# Fitting a helical minibinder to a sulfur carrier protein

How do you cover a surface where greasy and polar groups lie side by side? This site on the molybdopterin synthase sulfur carrier subunit from Thermocladium mixes exposed aromatic rings and aliphatic side chains with amides and charges of both signs. A binder has to bury the first kind without leaving the second short of partners.

The target sequence: MRIKVWFLATLFNLAGDLWINMAVPDGATINDLLQAISNIKPAVIHAVMDGERLKRDYIITVNGRDIAFLSGSMTVLREGDEVAIFPSLILS

The starting minibinder, 87 residues long: MSRREEFKEELRNTAEADYKYIQKHSKDEEERNRLLNEISAAYIAVLIAFRGIITDDDPDFDKKVEEARELIEKRMNEVIEEIKKNQ

Structure prediction before any mutation:
Amino acid sequence: MRIKVWFLATLFNLAGDLWINMAVPDGATINDLLQAISNIKPAVIHAVMDGERLKRDYIITVNGRDIAFLSGSMTVLREGDEVAIFPSLILS
Amino acid sequence: MSRREEFKEELRNTAEADYKYIQKHSKDEEERNRLLNEISAAYIAVLIAFRGIITDDDPDFDKKVEEARELIEKRMNEVIEEIKKNQ
């Protein structure tokens, strides 16, 4: 299935792209998506992850909803979902 | 393509142009990063607002799209003015 991923704010500088299409297996989670991103944009993952955990300084949304209000990294993705990654400070 | 998908494509294209403008015209890294944060806040606000209301048959679809365009345009105009002021 295909997922659209946005690298917002200062993550744009690390990613080199504002957004990309990602191909992931059907039933993939946010954790699976992050692993797929690490293979093509490792600098982004190094900036936002501490080991296997998303740093508190960053937010991931699926279709505009923070994954903290879903199932976190185990949130299941669907075809055409839009995922955004950005620093939490832009909301303050 | 549905009306909702057309608007989402417009958002992606508009955001790309706005980000490239800031990257190209900011005077230094501090200004670039600050202005990227400011315009990103507008794009995130639009994405969040449209999460539960973006359907092709929403009776207020055109009004909500126009409000989103106005929010983004106003914010980007402020960014452009700040860049010109600091040149």

All structures and binding effects here are inferred by computation, not observed in experiments.

Two binder helices face the site. On helix 1, K8 and R12 form salt bridges with target E82, while Y19 lies against target L8, F12 and L18. Helix 2 runs from N33, beside target N13, to R51, beside target R65. A script makes each variant by mutating the incumbent, the best design so far.

## A15M/I44Y

What happens with a larger side chain on each helix? Predicted affinity is essentially unchanged by A15M/I44Y, and the starting design stays. Binder A15 touches target W6, whereas methionine reaches target L18. Tyrosine at 44 keeps target F86 but trades L8 for L91. These exchanges, along with shifts elsewhere, may simply cancel out.

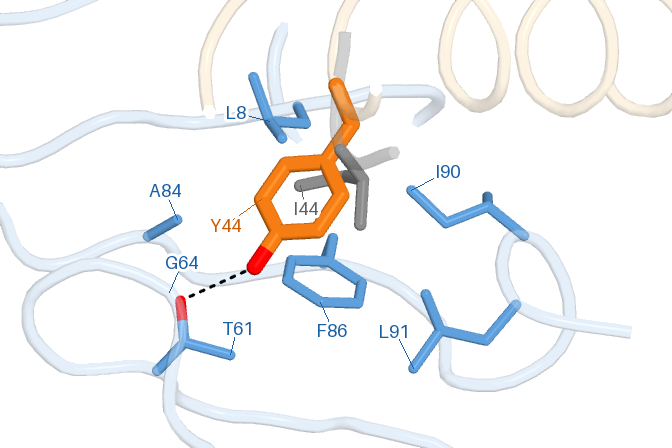
I44Y near target L8, F86 and L91, with the old side chain gray, the new one orange and target residues blue. In every panel, a dashed line is a polar contact in that particular model; the text follows the consensus of the predictions, so the two can differ.

## S40Y/I48K

How does helix 2 take a tyrosine and a lysine? S40Y/I48K is predicted to weaken binding greatly. Binder S40 sits against target A9 and hydrogen bonds to its backbone, while I48 only grazes target G64. The variant cannot be placed reliably. A ring may not fit where serine approaches the backbone so closely, though the lysine could also contribute.

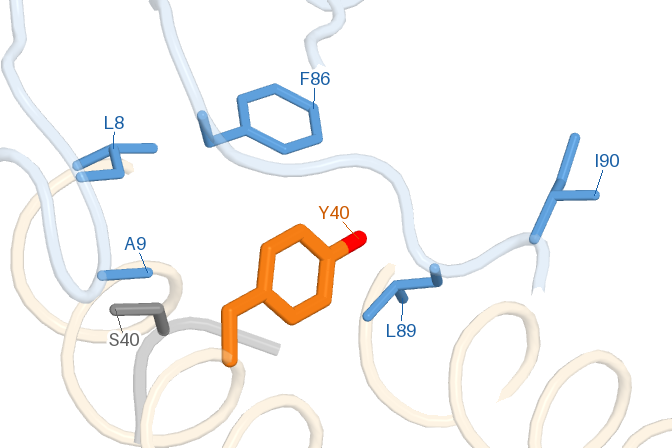
S40Y beside target L8, A9, F86 and I90.

## S40Y/R51K

What if that tyrosine comes with an arginine-to-lysine swap? The predicted effect of S40Y/R51K is negative. Binder R51 starts against target G64 and R65, and lysine retains its positive charge. The new arrangement is uncertain, but suspicion falls on S40Y, the mutation shared with the previous variant.

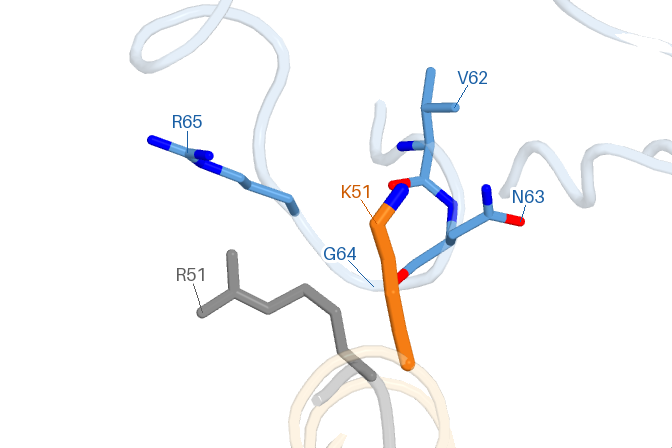
R51K near target G64 and R65, with the variant laid onto the earlier design's pose.

## R12M/S40W

How do methionine on helix 1 and tryptophan on helix 2 fare? With R12M/S40W, predicted affinity falls sharply, and no dependable complex emerges. Methionine cannot reproduce binder R12's salt bridge to target E82, and tryptophan plausibly crowds target A9. Either could be responsible.

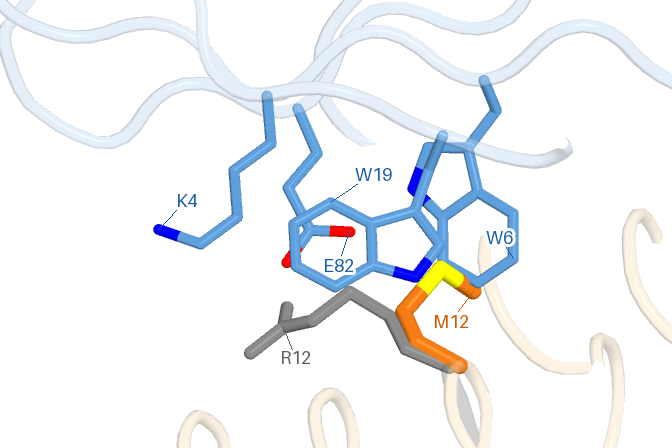
R12M among target K4, W6, W19 and E82, superimposed on the earlier design's pose.

## A15Y

What does a ring do at binder position 15? A15Y is predicted to weaken binding. The alanine's methyl group rests on target W6, and the tyrosine's placement is unresolved. Since methionine is tolerated here alongside I44Y, the trouble may be rigid bulk more than size alone.

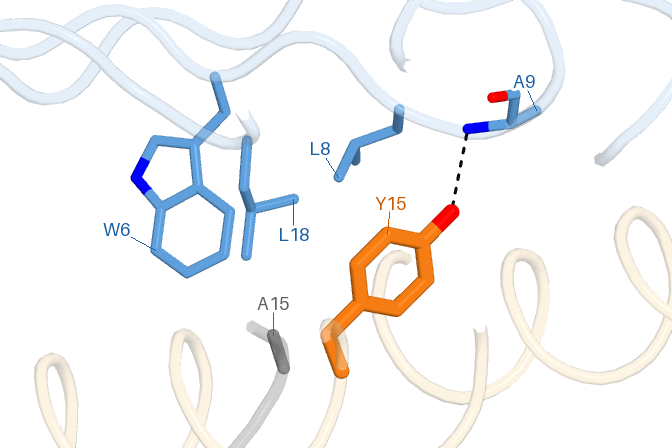
A15Y beside target W6, L8 and L18.

## Y19K/Q23H

Do lysine and histidine suit the later turns of helix 1? Y19K/Q23H has a strongly negative predicted effect. Both original residues touch target F12, and binder Y19 also covers target L8 and L18 and hydrogen bonds to the A9 backbone. No trustworthy structure shows the replacements, but a charge seems a poor match for this greasy patch.

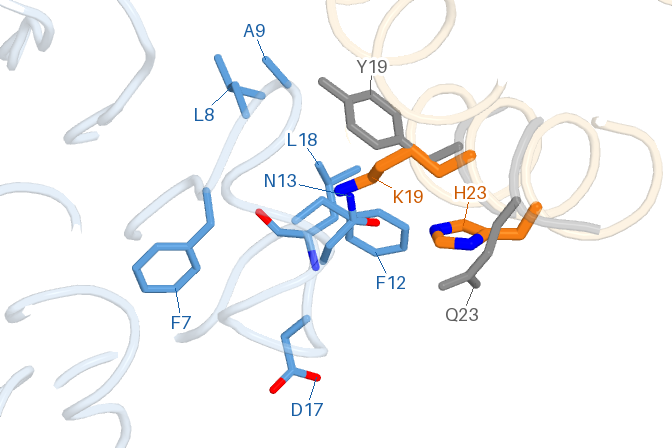
Y19K/Q23H near target L8, F12 and L18, overlaid on the earlier design's pose.

## R4K/R12Y

What comes of replacing two arginines on helix 1? R4K/R12Y is predicted to strengthen binding greatly, and this variant becomes the incumbent.

Binder R12 lies against target K4, W6 and W19, so its salt bridge to target E82 comes at the price of a nearby like charge. Tyrosine keeps those neighbors and hydrogen bonds to E82. It probably relieves the repulsion while offering the tryptophans an aromatic partner. Elsewhere, binder Y19 loses its hydrogen bond to target A9. Binder position 4 has no lasting contact before or after, making R12Y the likelier cause, although it is not tested alone.

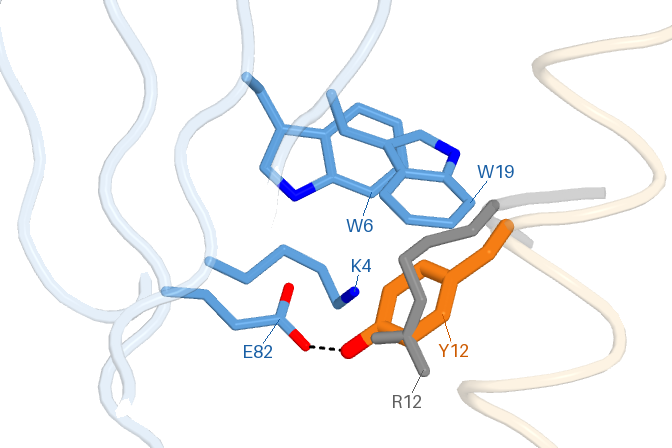
R12Y among target K4, W6, W19 and E82.

## L11M/S40E

How does the new incumbent respond to a methionine and a glutamate? Predicted affinity falls steeply with L11M/S40E, leaving the binding geometry undefined. Binder L11 has no regular partner, whereas S40 bonds to the backbone of target A9. Glutamate may be too long there, and its charge would be costly to bury.

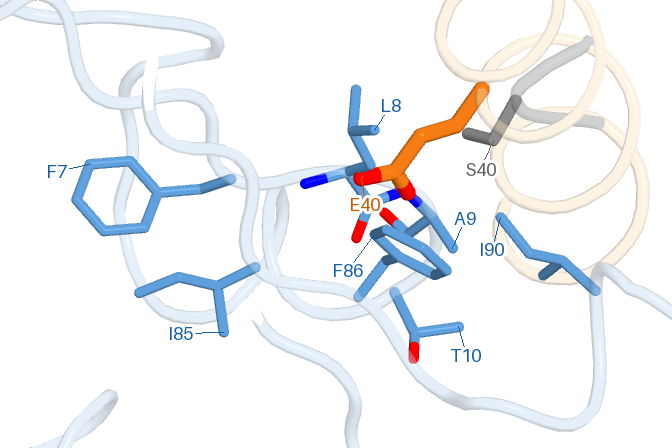
S40E near target A9, T10 and F86, placed on the earlier design's pose.

## Y12F/Y19G

What if one tyrosine loses its hydroxyl and another its whole side chain? Y12F/Y19G is predicted to weaken binding severely. The complex is too uncertain to inspect, but phenylalanine cannot hydrogen bond to target E82, and glycine has no side chain to cover target F12 and L18. Glycine also tends to destabilize helices.

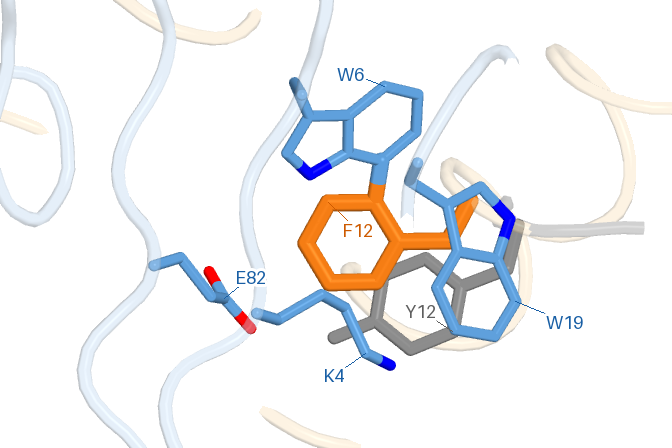
Y12F beside target K4, W6, W19 and E82.

## Y19N

How does an amide compare with the ring at binder position 19? The predicted effect of Y19N is large and negative. Asparagine still touches target F12 and L18, so the identity of its partners does not explain the loss. Presumably a small polar group covers them much less effectively than a broad aromatic face.

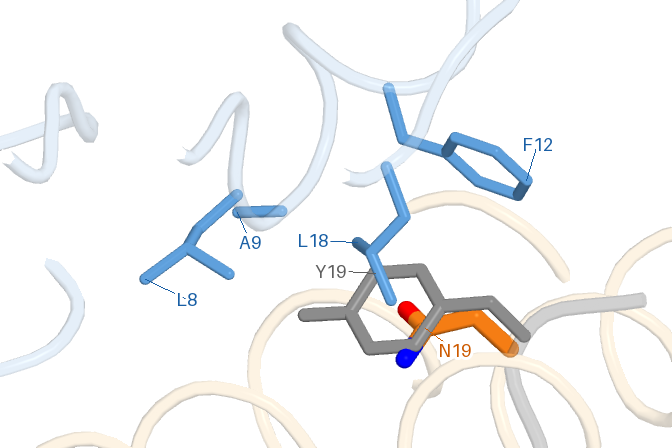
Y19N next to target F12 and L18.

## N33Q/I44L

What do two conservative swaps on helix 2 bring? Predicted affinity falls with N33Q/I44L. Glutamine at 33 stays against target T10 but loses the hydrogen bond to target N13, perhaps because its extra carbon displaces the amide. Leucine at 44 contacts target L8, F86 and I90, so the missing bond is the more obvious suspect.

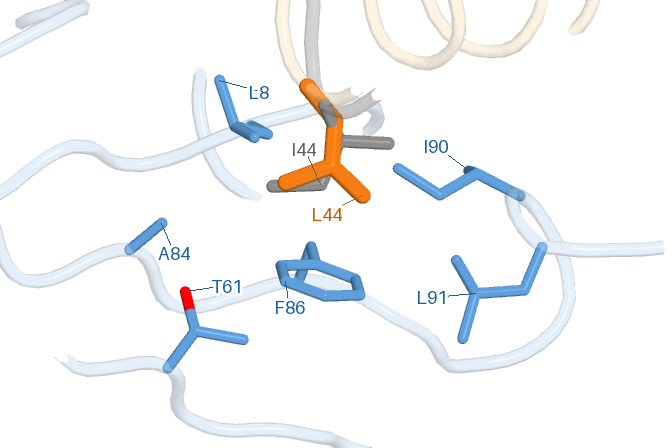
I44L among target L8, F86 and I90.

## L11F

Does an aromatic side chain at binder position 11 make a difference? L11F is predicted to strengthen binding and is carried forward. Leucine makes no persistent contact, but phenylalanine reaches target W6. This single mutation likely helps by covering more of a tryptophan that binder Y12 already touches.

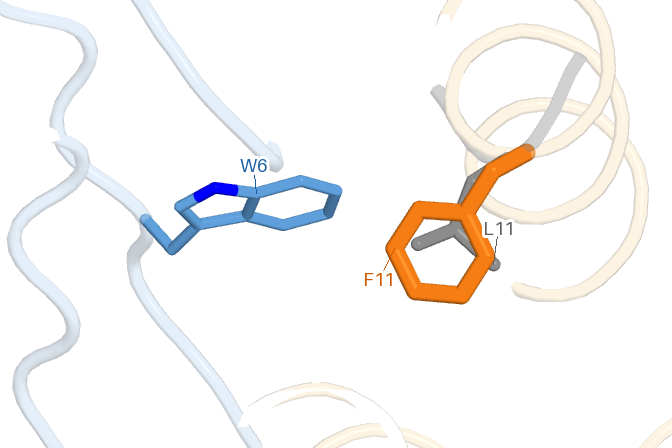
L11F beside target W6.

## E38K/R51G

What follows from reversing one charge on helix 2 and removing another? Predicted affinity rises with E38K/R51G, giving a new incumbent. Binder R51 presses against target G64 and the similarly charged R65, while glycine merely brushes target N63. Relief of repulsion is a reasonable reading. Binder position 38 has no steady partner in either form, but a contribution from it cannot be excluded.

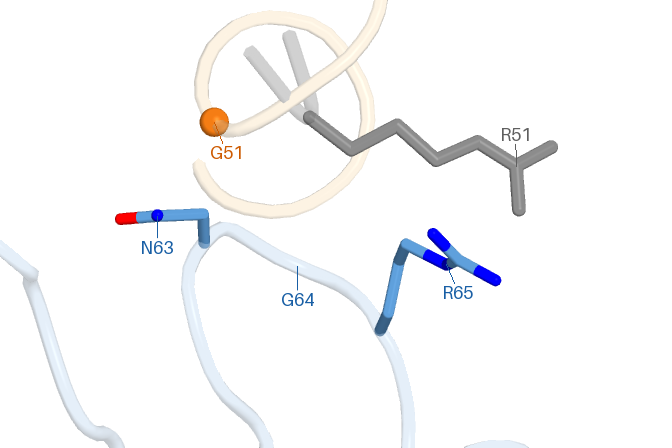
R51G near target N63, G64 and R65.

## R32Q/G51D

How does a shift toward negative charge play out? R32Q/G51D is predicted to weaken binding. Glutamine preserves binder R32's hydrogen bond to target N13. Aspartate at 51 meets target N63 but also approaches target E82, suggesting a new repulsion. Binder I44 loses touch with target I90 as well.

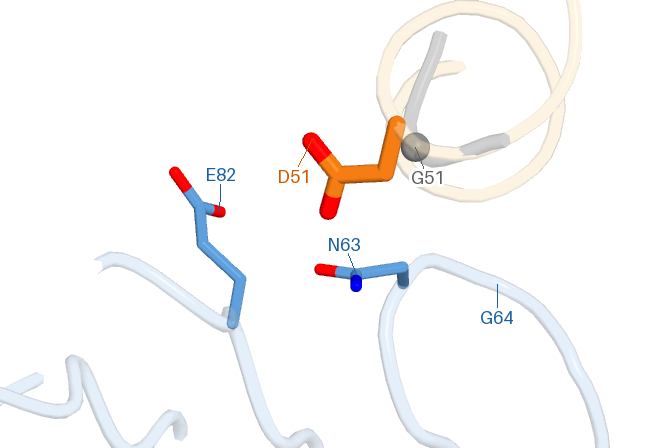
G51D near target N63, G64 and E82.

## L36Q

Can glutamine stand in for leucine on helix 2? Predicted affinity falls a long way with L36Q. Binder L36 nestles against target A9 and F12, and glutamine gives up F12. It gains a hydrogen bond to target N13, but binder R32 loses its own. Even with binder Y19 bonding to the target A9 backbone again, polar gains apparently cannot repay the lost hydrophobic cover.

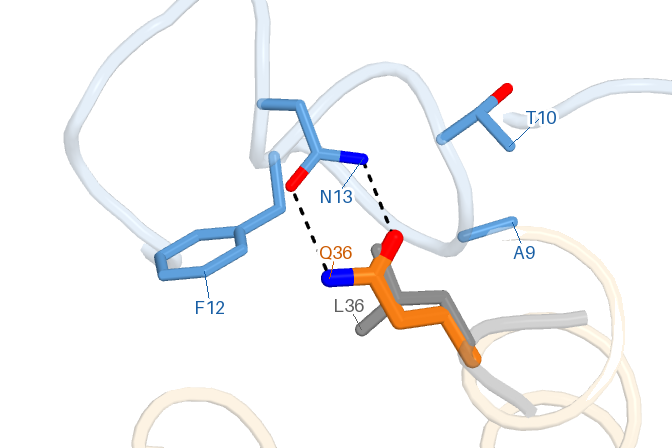
L36Q beside target A9, F12 and N13.

## I44A

What does trimming binder position 44 do? The predicted effect of I44A is about neutral, so the incumbent keeps isoleucine. Alanine retains target F86 while letting go of L8 and I90, which suggests that those contacts add little on balance.

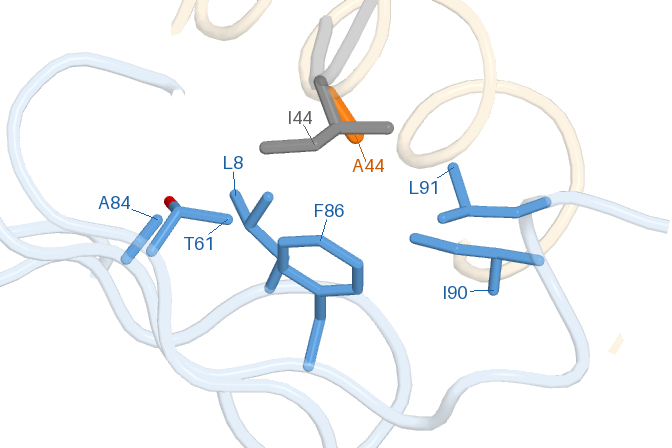
I44A among target L8, F86 and I90.

## N33I/L47P

How do isoleucine and proline sit in helix 2? N33I/L47P is predicted to weaken binding substantially. Isoleucine keeps target T10, but neither it nor binder R32 now hydrogen bonds to target N13. Proline drops binder L47's contact with target W6 and may distort the helix, consistent with binder F50 picking up W6 and binder I48 leaving target G64.

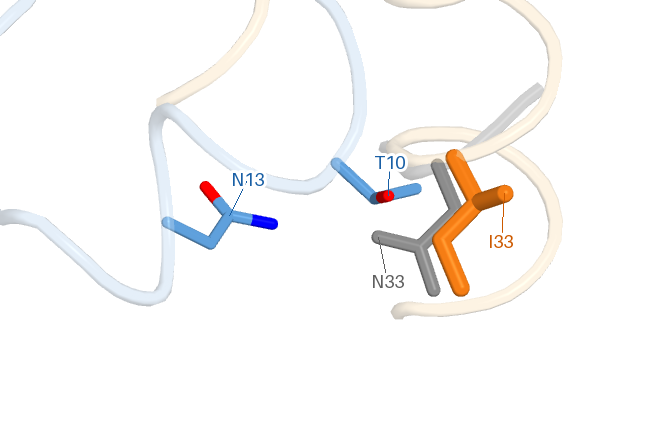
N33I beside target T10 and N13.

## The final design: R4K/L11F/R12Y/E38K/R51G

The best design overall carries these five mutations. It has a confidently modelled interface and is predicted to bind far more strongly than the start.

Its sequence: MSRKEEFKEEFYNTAEADYKYIQKHSKDEEERNRLLNKISAAYIAVLIAFGGIITDDDPDFDKKVEEARELIEKRMNEVIEEIKKNQ

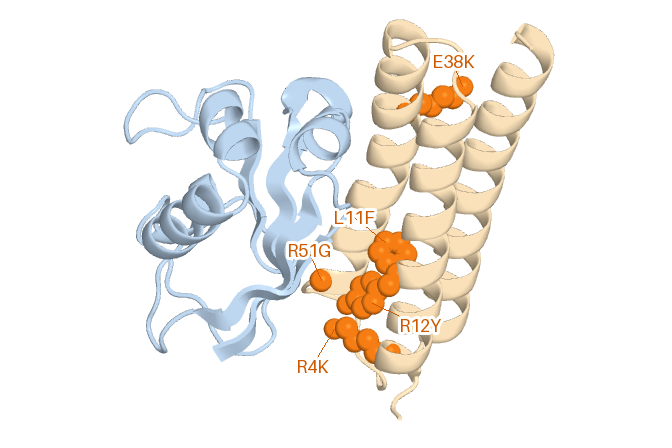
The final complex, with the target pale blue, the binder pale orange and side chains that differ from the start as orange spheres.

## What this target wants

On helix 1, the predictions favor aromatic side chains: F11 against target W6, Y12 meeting target W6 and W19 while hydrogen bonding to E82, and Y19 over target F12 and L18. Binder K8 supplies a salt bridge to target E82. Rings do not suit every position, and binder position 15 does better with alanine than tyrosine.

On helix 2, they favor hydrophobic L36 against target A9 and F12. Paired mutations also suggest keeping N33 for its hydrogen bond to target N13 and the small S40 for the target A9 backbone, since every variant with a larger residue at 40 loses predicted affinity. Binder position 44 is more forgiving.

The changes to avoid are polar replacements at binder positions 19 and 36 and, more tentatively, proline within helix 2 and like charges near target K4, R65 or E82. At binder position 51, where either charge can meet its like on the target, the favored design carries a neutral glycine.